Q: The target is the cold shock-like protein CspA: MDTGTVKWFNETKGFGFISPDNGGDDLFAHFSEIRGTGFKTLTDNQKVSYEVKRGPKGLQASNITPL

The starting binder is a nanobody: QVQLQESGGGLVAAGGSLRLSCAASGNSFGYYMMGWYRQAPGKERELVASIDFFGDTNYADSVKGRFTISRDNAKNTVYLAMASLKPEDTAVYYCAATTDYKDKARLLTPEGYSYWGQGTQVTVSS

The two are predicted to dock like this:
């Protein structure tokens, strides 16, 4: 389980990027990976936990949980 | 972080062709906006072409129909195929990348890109 900060998220398009706390590459974040009943979106600068999975265009965030 | 390295520059006669390559590091390359910029002596760095992760492209008017940007996410590489080269295309060509593309209008200027290569010289002789 990793942590990071939402760099930006476009609620209309349903995607954005997370900046990892450990200094790795920014990770793609899709709304379908957001956990919880009330958290289908993210806000800029929001702290999150996540896991890394391989997506169709490279590594992306999964199981994204607002902290 | 992402590191970018251009190659493929050189001297070419007017009317000729070159293909530039930009090798990128990192595991999330397929989700980045990528672009090629160029800078001629005494001029500001200007956008040549950009490609987003959907594959949508944008070109400067001065290169439309002659240049083609493409990407190969399996090789973490972006290409610029240049045809019908003119002396006016002489410049240092830079590869650029960013994730800061929530507002694409920012990508009309170099300030919208976070990562830059060292540049490769293209010289077109008359």
């Amino acid at each position: 389980m990793d942590t990071g900060t939402v760099k930006w998220f476009n609620e209309t398009k349903g995607f954005g990027f997370i900046s990892p706390d450990n200094g790795g590459d920014d990770l793609f974040a899709h709304f379908s990976e957001i956990r919880g009943t009330g958290f289908k979106t993210l806000t800029d600068n929001q702290k999150v936990s996540y896991e890394v999975k391989r997506g169709p265009k490279g590594l992306q965030a999964s199981n994204i949980t607002p902290l | 972080q992402v590191q970018l390295q251009e190659s493929g520059g050189g001297l070419v006669a007017a009317g000729g062709s070159l293909r530039l390559s930009c090798a990128a590091s990192g595991n999330s390359f397929g989700y980045y906006m990528m672009g090629w910029y160029r800078q001629a002596p005494g001029k500001e760095r200007e956008l040549v072409a950009s490609i987003d992760f959907f594959g949508d492209t944008n070109y400067a008017d001065s290169v439309k129909g002659r240049f083609t940007i493409s990407r190969d996410n399996a090789k973490n590489t972006v290409y610029l195929a240049m045809a019908s080269l003119k002396p006016e295309d002489t410049a240092v060509y830079y590869c650029a990348a960013t994730t800061d593309y929530k507002d694409k209008a920012r990508l009309l200027t170099p300030e919208g890109y976070s990562y830059w290569g060292q540049g490769t010289q293209v010289t077109v002789s008359s």

Where do they meet?

A: On a sheet displaying target aromatics W8, F15, F17 and F28, bordered by loops carrying D25, D26 and K57. The binder's Y31 in CDR1, F53 and F54 in CDR2, and Y101 in CDR3 cover those rings. Numbering is sequential along each chain, with no antibody scheme. Every structure and outcome here is a computed prediction, not a laboratory measurement.

Q: Is N27D/Y101H something I'd regret ordering, binding-wise?

A: Probably; predicted binding gets worse. Binder N27 rests against target L59, their backbones hydrogen-bonded, while Y101 lies on target W8, F15 and F17. The variant has no reliable placement. Histidine may cover those rings less well, but the new charge at 27 could also matter.

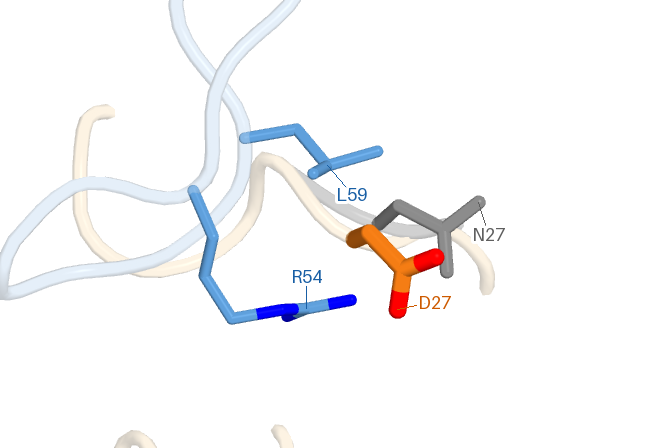
Binder N27D beside target R54 and L59, with the old side chain gray, the new one orange and target residues blue. The close-ups each come from a single predicted structure, whose polar contacts are dashed; the text counts only contacts that most of the models share.

Q: What would you expect S28I/Y32Q to do to binding strength?

A: Probably weaken it greatly. Binder S28 hydrogen-bonds to the backbone of target L59, and Y32 grazes target D25 and D26. Isoleucine removes a hydroxyl and glutamine a ring, but without a dependable pose, neither loss can be singled out.

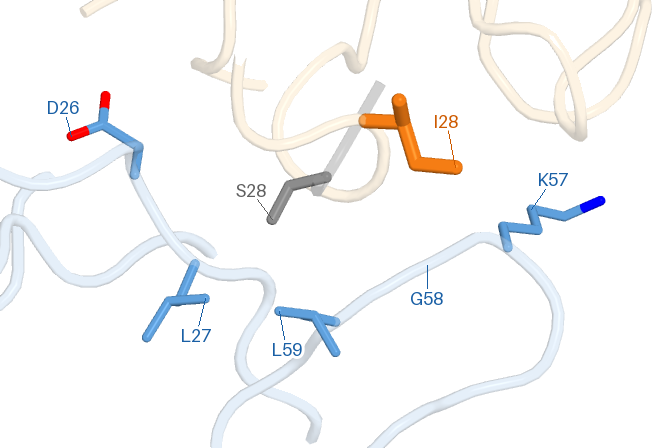
S28I, laid onto the earlier design's pose, near target D26, L27 and L59.

Q: Does N27W/Y31I do anything to binding at all?

A: Yes, it is predicted to weaken it severely. Binder Y31 nestles among target F17, F28, K57, G58 and Q60, hydrogen-bonding to Q60 and the K57 backbone. Isoleucine has neither ring nor hydroxyl for that job, and tryptophan adds bulk beside target L59. The new contacts are uncertain.

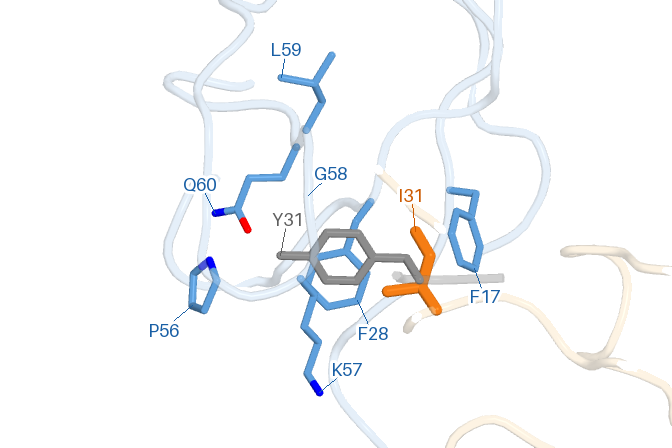
Y31I among target F17, F28, K57 and Q60.

Q: Would I regret ordering S28T/T99S?

A: No, predicted binding improves, and this becomes the running best. Binder S99 keeps threonine's hydrogen bonds to target K7, D26 and, through its own backbone, W8, and still sits against target F17. T28 gives up the bond to target L59, and F53 loses its backbone bond to target K57. However, binder Y32 now meets target F17 and bonds to the D26 backbone, while binder V2 reaches target D25. The loops may settle better, through either substitution or both.

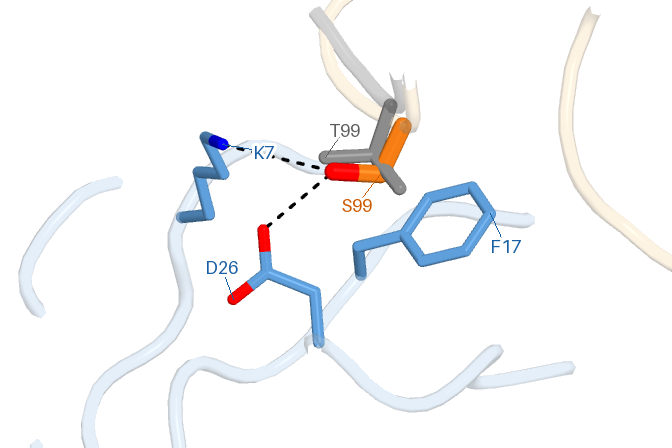
T99S beside target K7, F17 and D26.

Q: On that new background, what should N27I/F54Y do to binding?

A: Probably weaken it. Binder I27 loses asparagine's contacts with target L59 and only brushes D25. Binder T28 picks up target D25 and G58, but the recent V2 and Y32 contacts disappear. Y54 meets target F15 as phenylalanine does, so a shifted CDR1 is the likelier, though unproven, cause.

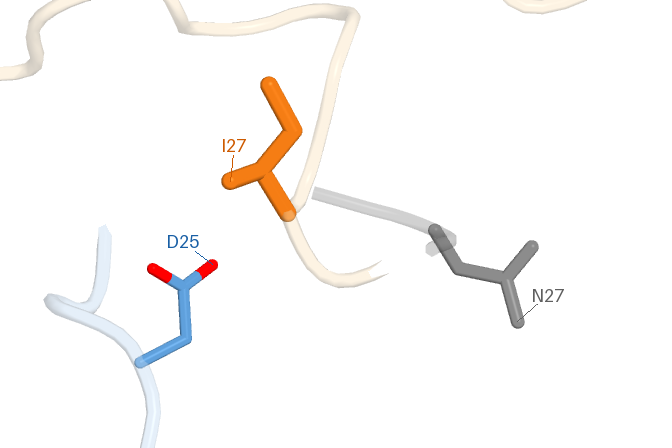
N27I near target D25, with the old binder laid onto the new pose.

Q: Does Y31L/D100Y affect binding at all?

A: Yes, modelled binding falls far below the running best. Leucine keeps binder position 31 hydrophobic, but its side chain cannot hydrogen-bond to target K57 or Q60. D100Y replaces a negative charge beside target K7 with a bulky ring. Either could explain why no convincing pose emerges.

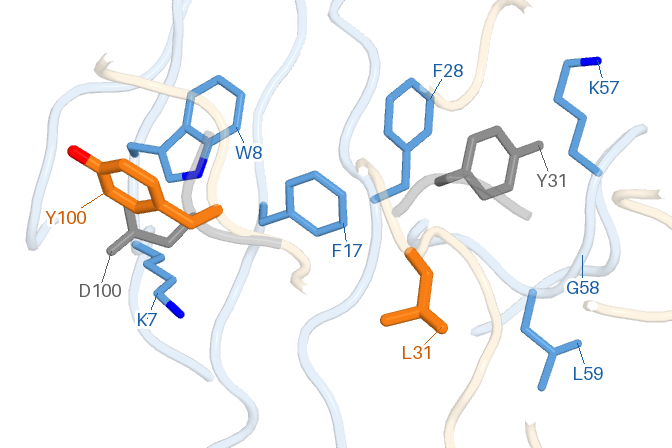
Y31L/D100Y, laid onto the earlier design's pose, with target K7, W8, F17, F28 and K57.

Q: Is Y31F/Y101F an order I'd regret?

A: Probably; binding is predicted to worsen. Each substitution removes just a hydroxyl. Binder F31 still contacts target F17 and F28 but loses the hydrogen bonds to K57 and Q60. Binder F101 keeps target W8 and F17 but no longer reaches F15. Bare rings seem insufficient at one or both positions.

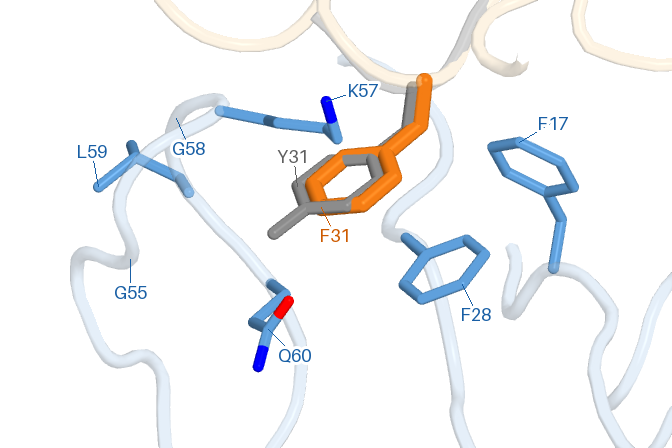
Y31F with target F17, F28, K57 and Q60.

Q: What effect on binding would you expect from S99D/Y101L?

A: Probably a large loss, with no trustworthy pose. Binder S99 hydrogen-bonds to target D26, so aspartate there would bring like charges together. Leucine at 101 also removes the flat ring lying against target W8, F15 and F17. Both are plausible liabilities.

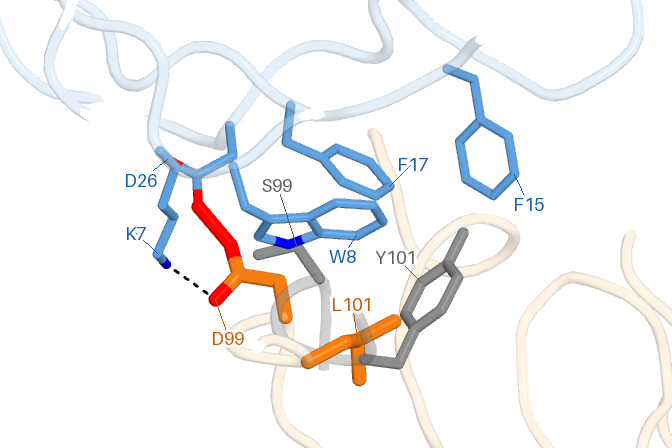
S99D/Y101L with target K7, W8, F15, F17 and D26.

Q: Does S99W alone do anything to binding?

A: Yes, it sharply weakens predicted binding. The binder's serine fits between target K7, F17 and D26. Tryptophan lacks its hydroxyl and is probably too big for that space, although the variant cannot be placed well enough to show a clash.

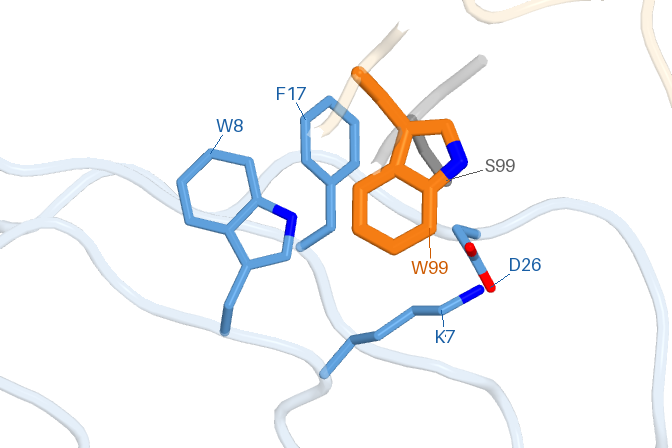
S99W beside target K7, W8, F17 and D26.

Q: Would I regret Y31F by itself?

A: Probably; computed binding gets worse. Binder F31 still lies against target F17, F28, K57 and G58, and touches Q60, but the hydrogen bonds to Q60 and the K57 backbone are gone. This isolates the tyrosine hydroxyl, which appears to fasten the ring to the polar edge of the site.

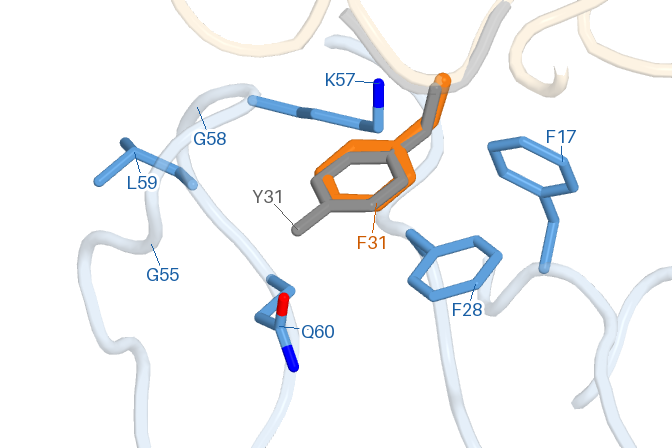
Y31F among target F17, F28, K57, G58 and Q60.

Q: What is N27V/D100L likely to do to binding strength?

A: Probably reduce it greatly. Binder N27 adjoins target L59, and D100 adjoins target K7; both become hydrophobic, and the binding position becomes unclear. Branched valine might disturb the backbone pairing, while leucine gives up the charge that complements lysine.

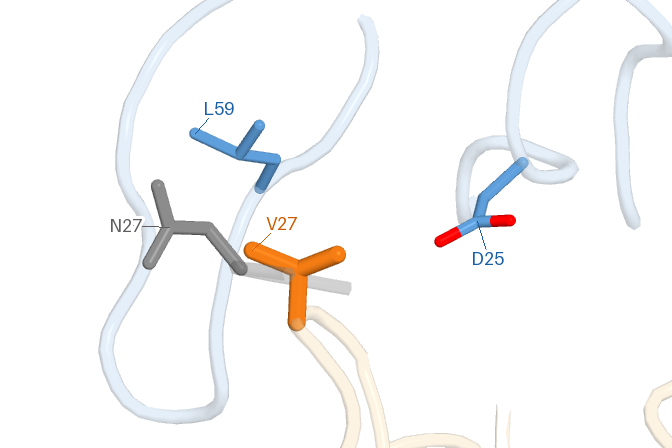
N27V near target D25 and L59.

Q: Does N27I/Y31H make any difference to binding?

A: Yes, it is expected to weaken it badly. Histidine is aromatic but shorter than tyrosine, so it may fail to span target F17, F28 and Q60. Isoleucine again replaces the asparagine beside target L59. No firm pose is available to separate their effects.

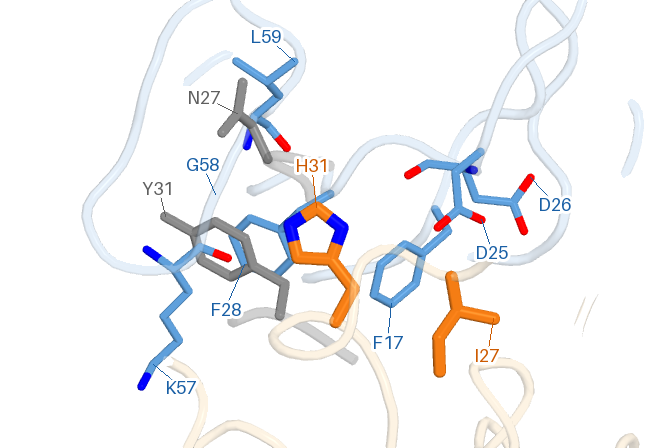
N27I/Y31H with target F17, D25, F28, K57 and L59.

Q: Is T28S/F53N something I'd regret ordering?

A: No, it improves predicted binding and becomes the running best, with T99S retained. Binder position 28 touches the target only lightly either way. N53 gives up phenylalanine's packing against target F15, F28 and K57, and instead hydrogen-bonds to K57 through both backbone and side chain. A polar partner may suit that lysine better than another ring.

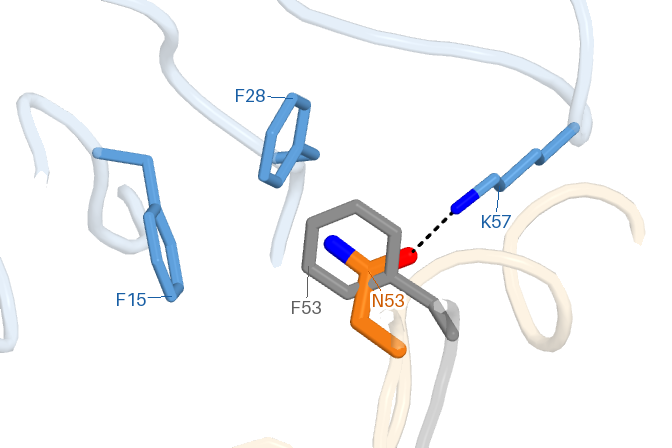
F53N beside target F15, F28 and K57.

Q: From there, how would you expect Y31K/K102N to change binding?

A: Probably weaken it drastically. A flexible, charged lysine replaces the ring against target F17 and F28. Binder K102 lies along target W8, bonds to the F9 backbone and forms a salt bridge with D44; asparagine lacks that reach and charge. The variant's contacts are unresolved, so either loss may dominate.

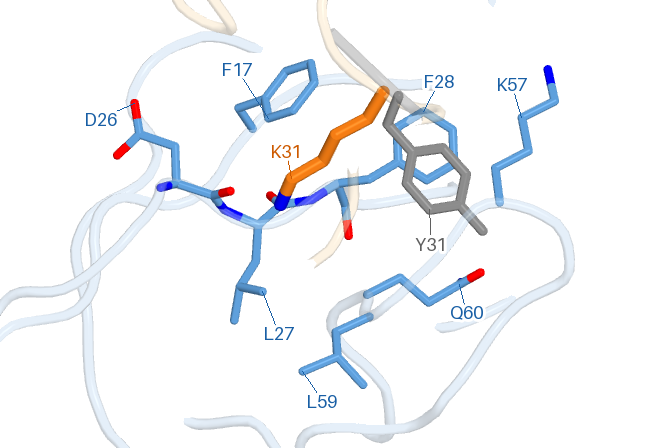
Y31K, laid onto the earlier design's pose, among target F17, F28, K57 and Q60.

Q: Does S28T on its own do anything to binding?

A: Yes, it strengthens predicted binding and is carried forward. Like serine, binder T28 only skims target D26, L27 and L59, now also D25. Binder Y31 gains a hydrogen bond to the target G58 backbone, while V2 loses its packing with target D25. Threonine's own contacts explain little; it may help by shaping CDR1.

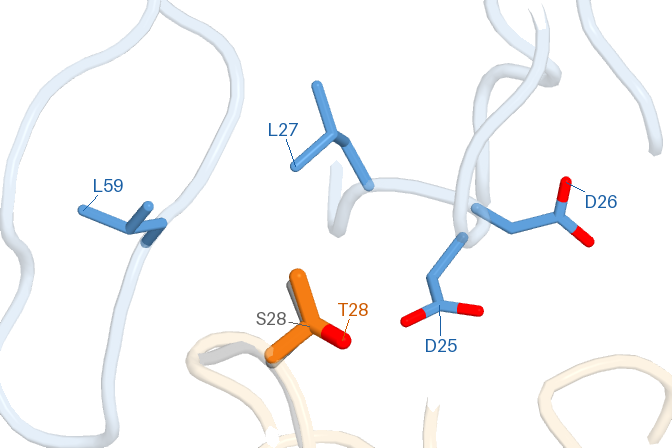
S28T near target D25, D26, L27 and L59.

Q: Would ordering S99M be a cause for regret?

A: Probably; predicted binding gets much worse, and no credible pose remains. Methionine is flexible, but it is long and cannot reproduce serine's hydrogen bonds to target K7 and D26. As with tryptophan, crowding and lost polar contacts are the likely reasons.

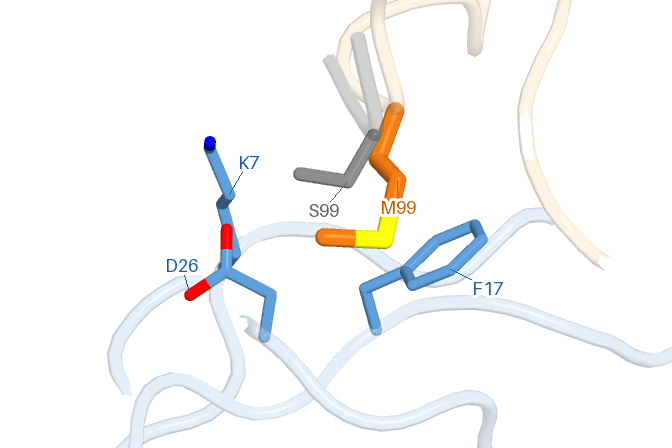
S99M beside target K7, F17 and D26.

Q: What, if anything, would you expect T28H/Y101L to do to binding?

A: Probably weaken it a great deal. Histidine puts a ring where binder T28 lightly meets target D25 to L27, and leucine removes the ring against target W8, F15 and F17. The resulting arrangement is uncertain. Both variants containing Y101L fare very poorly, but neither isolates it.

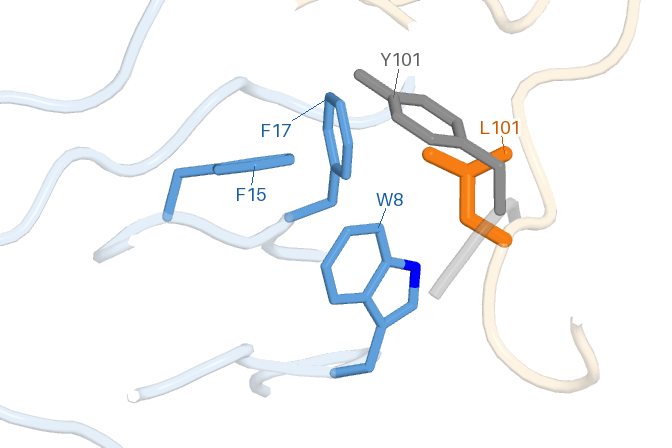
Y101L against target W8, F15 and F17.

Q: Which design comes out best overall?

A: The one carrying S28T/F53N/T99S. It is predicted to bind far better than the start, with moderate confidence in its interface. Its sequence is: QVQLQESGGGLVAAGGSLRLSCAASGNTFGYYMMGWYRQAPGKERELVASIDNFGDTNYADSVKGRFTISRDNAKNTVYLAMASLKPEDTAVYYCAATSDYKDKARLLTPEGYSYWGQGTQVTVSS

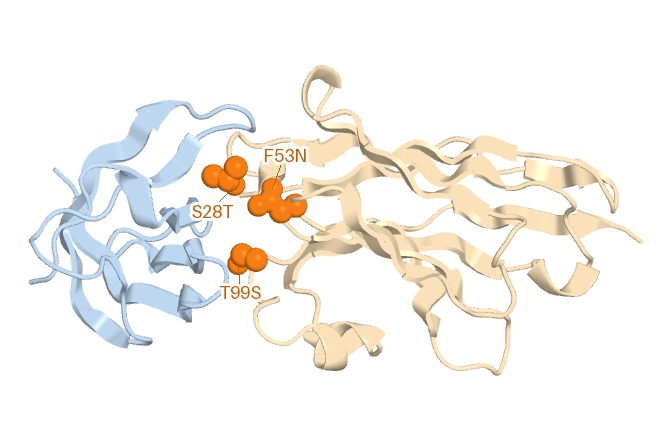
The whole final complex, with the target pale blue, the binder pale orange and the side chains of S28T/F53N/T99S as orange spheres.

Q: What does this target want from a binder?

A: The predictions favor rings over its aromatic face and hydrogen bonds around the rim. Binder Y31 supplies both, covering target F17 and F28 while bonding to K57, G58 and Q60; even phenylalanine falls short there. Binder Y101 covers target W8, F15 and F17, and binder F54 adds to the cover on F15.

They favor a small hydroxyl-bearing residue at binder position 99, beside target K7 and D26, although serine's advantage over threonine is never isolated. Threonine beats serine at 28. Asparagine beats phenylalanine at 53, facing target K57, since that is all that separates the best design from the S28T/T99S variant.

They also favor keeping binder N27 against target L59, D100 beside target K7, and K102 paired with target D44. That evidence, like the case for Y101, comes only from paired substitutions. What they most consistently disfavor is bulk at 99 and replacing the tyrosine at 31 or 101.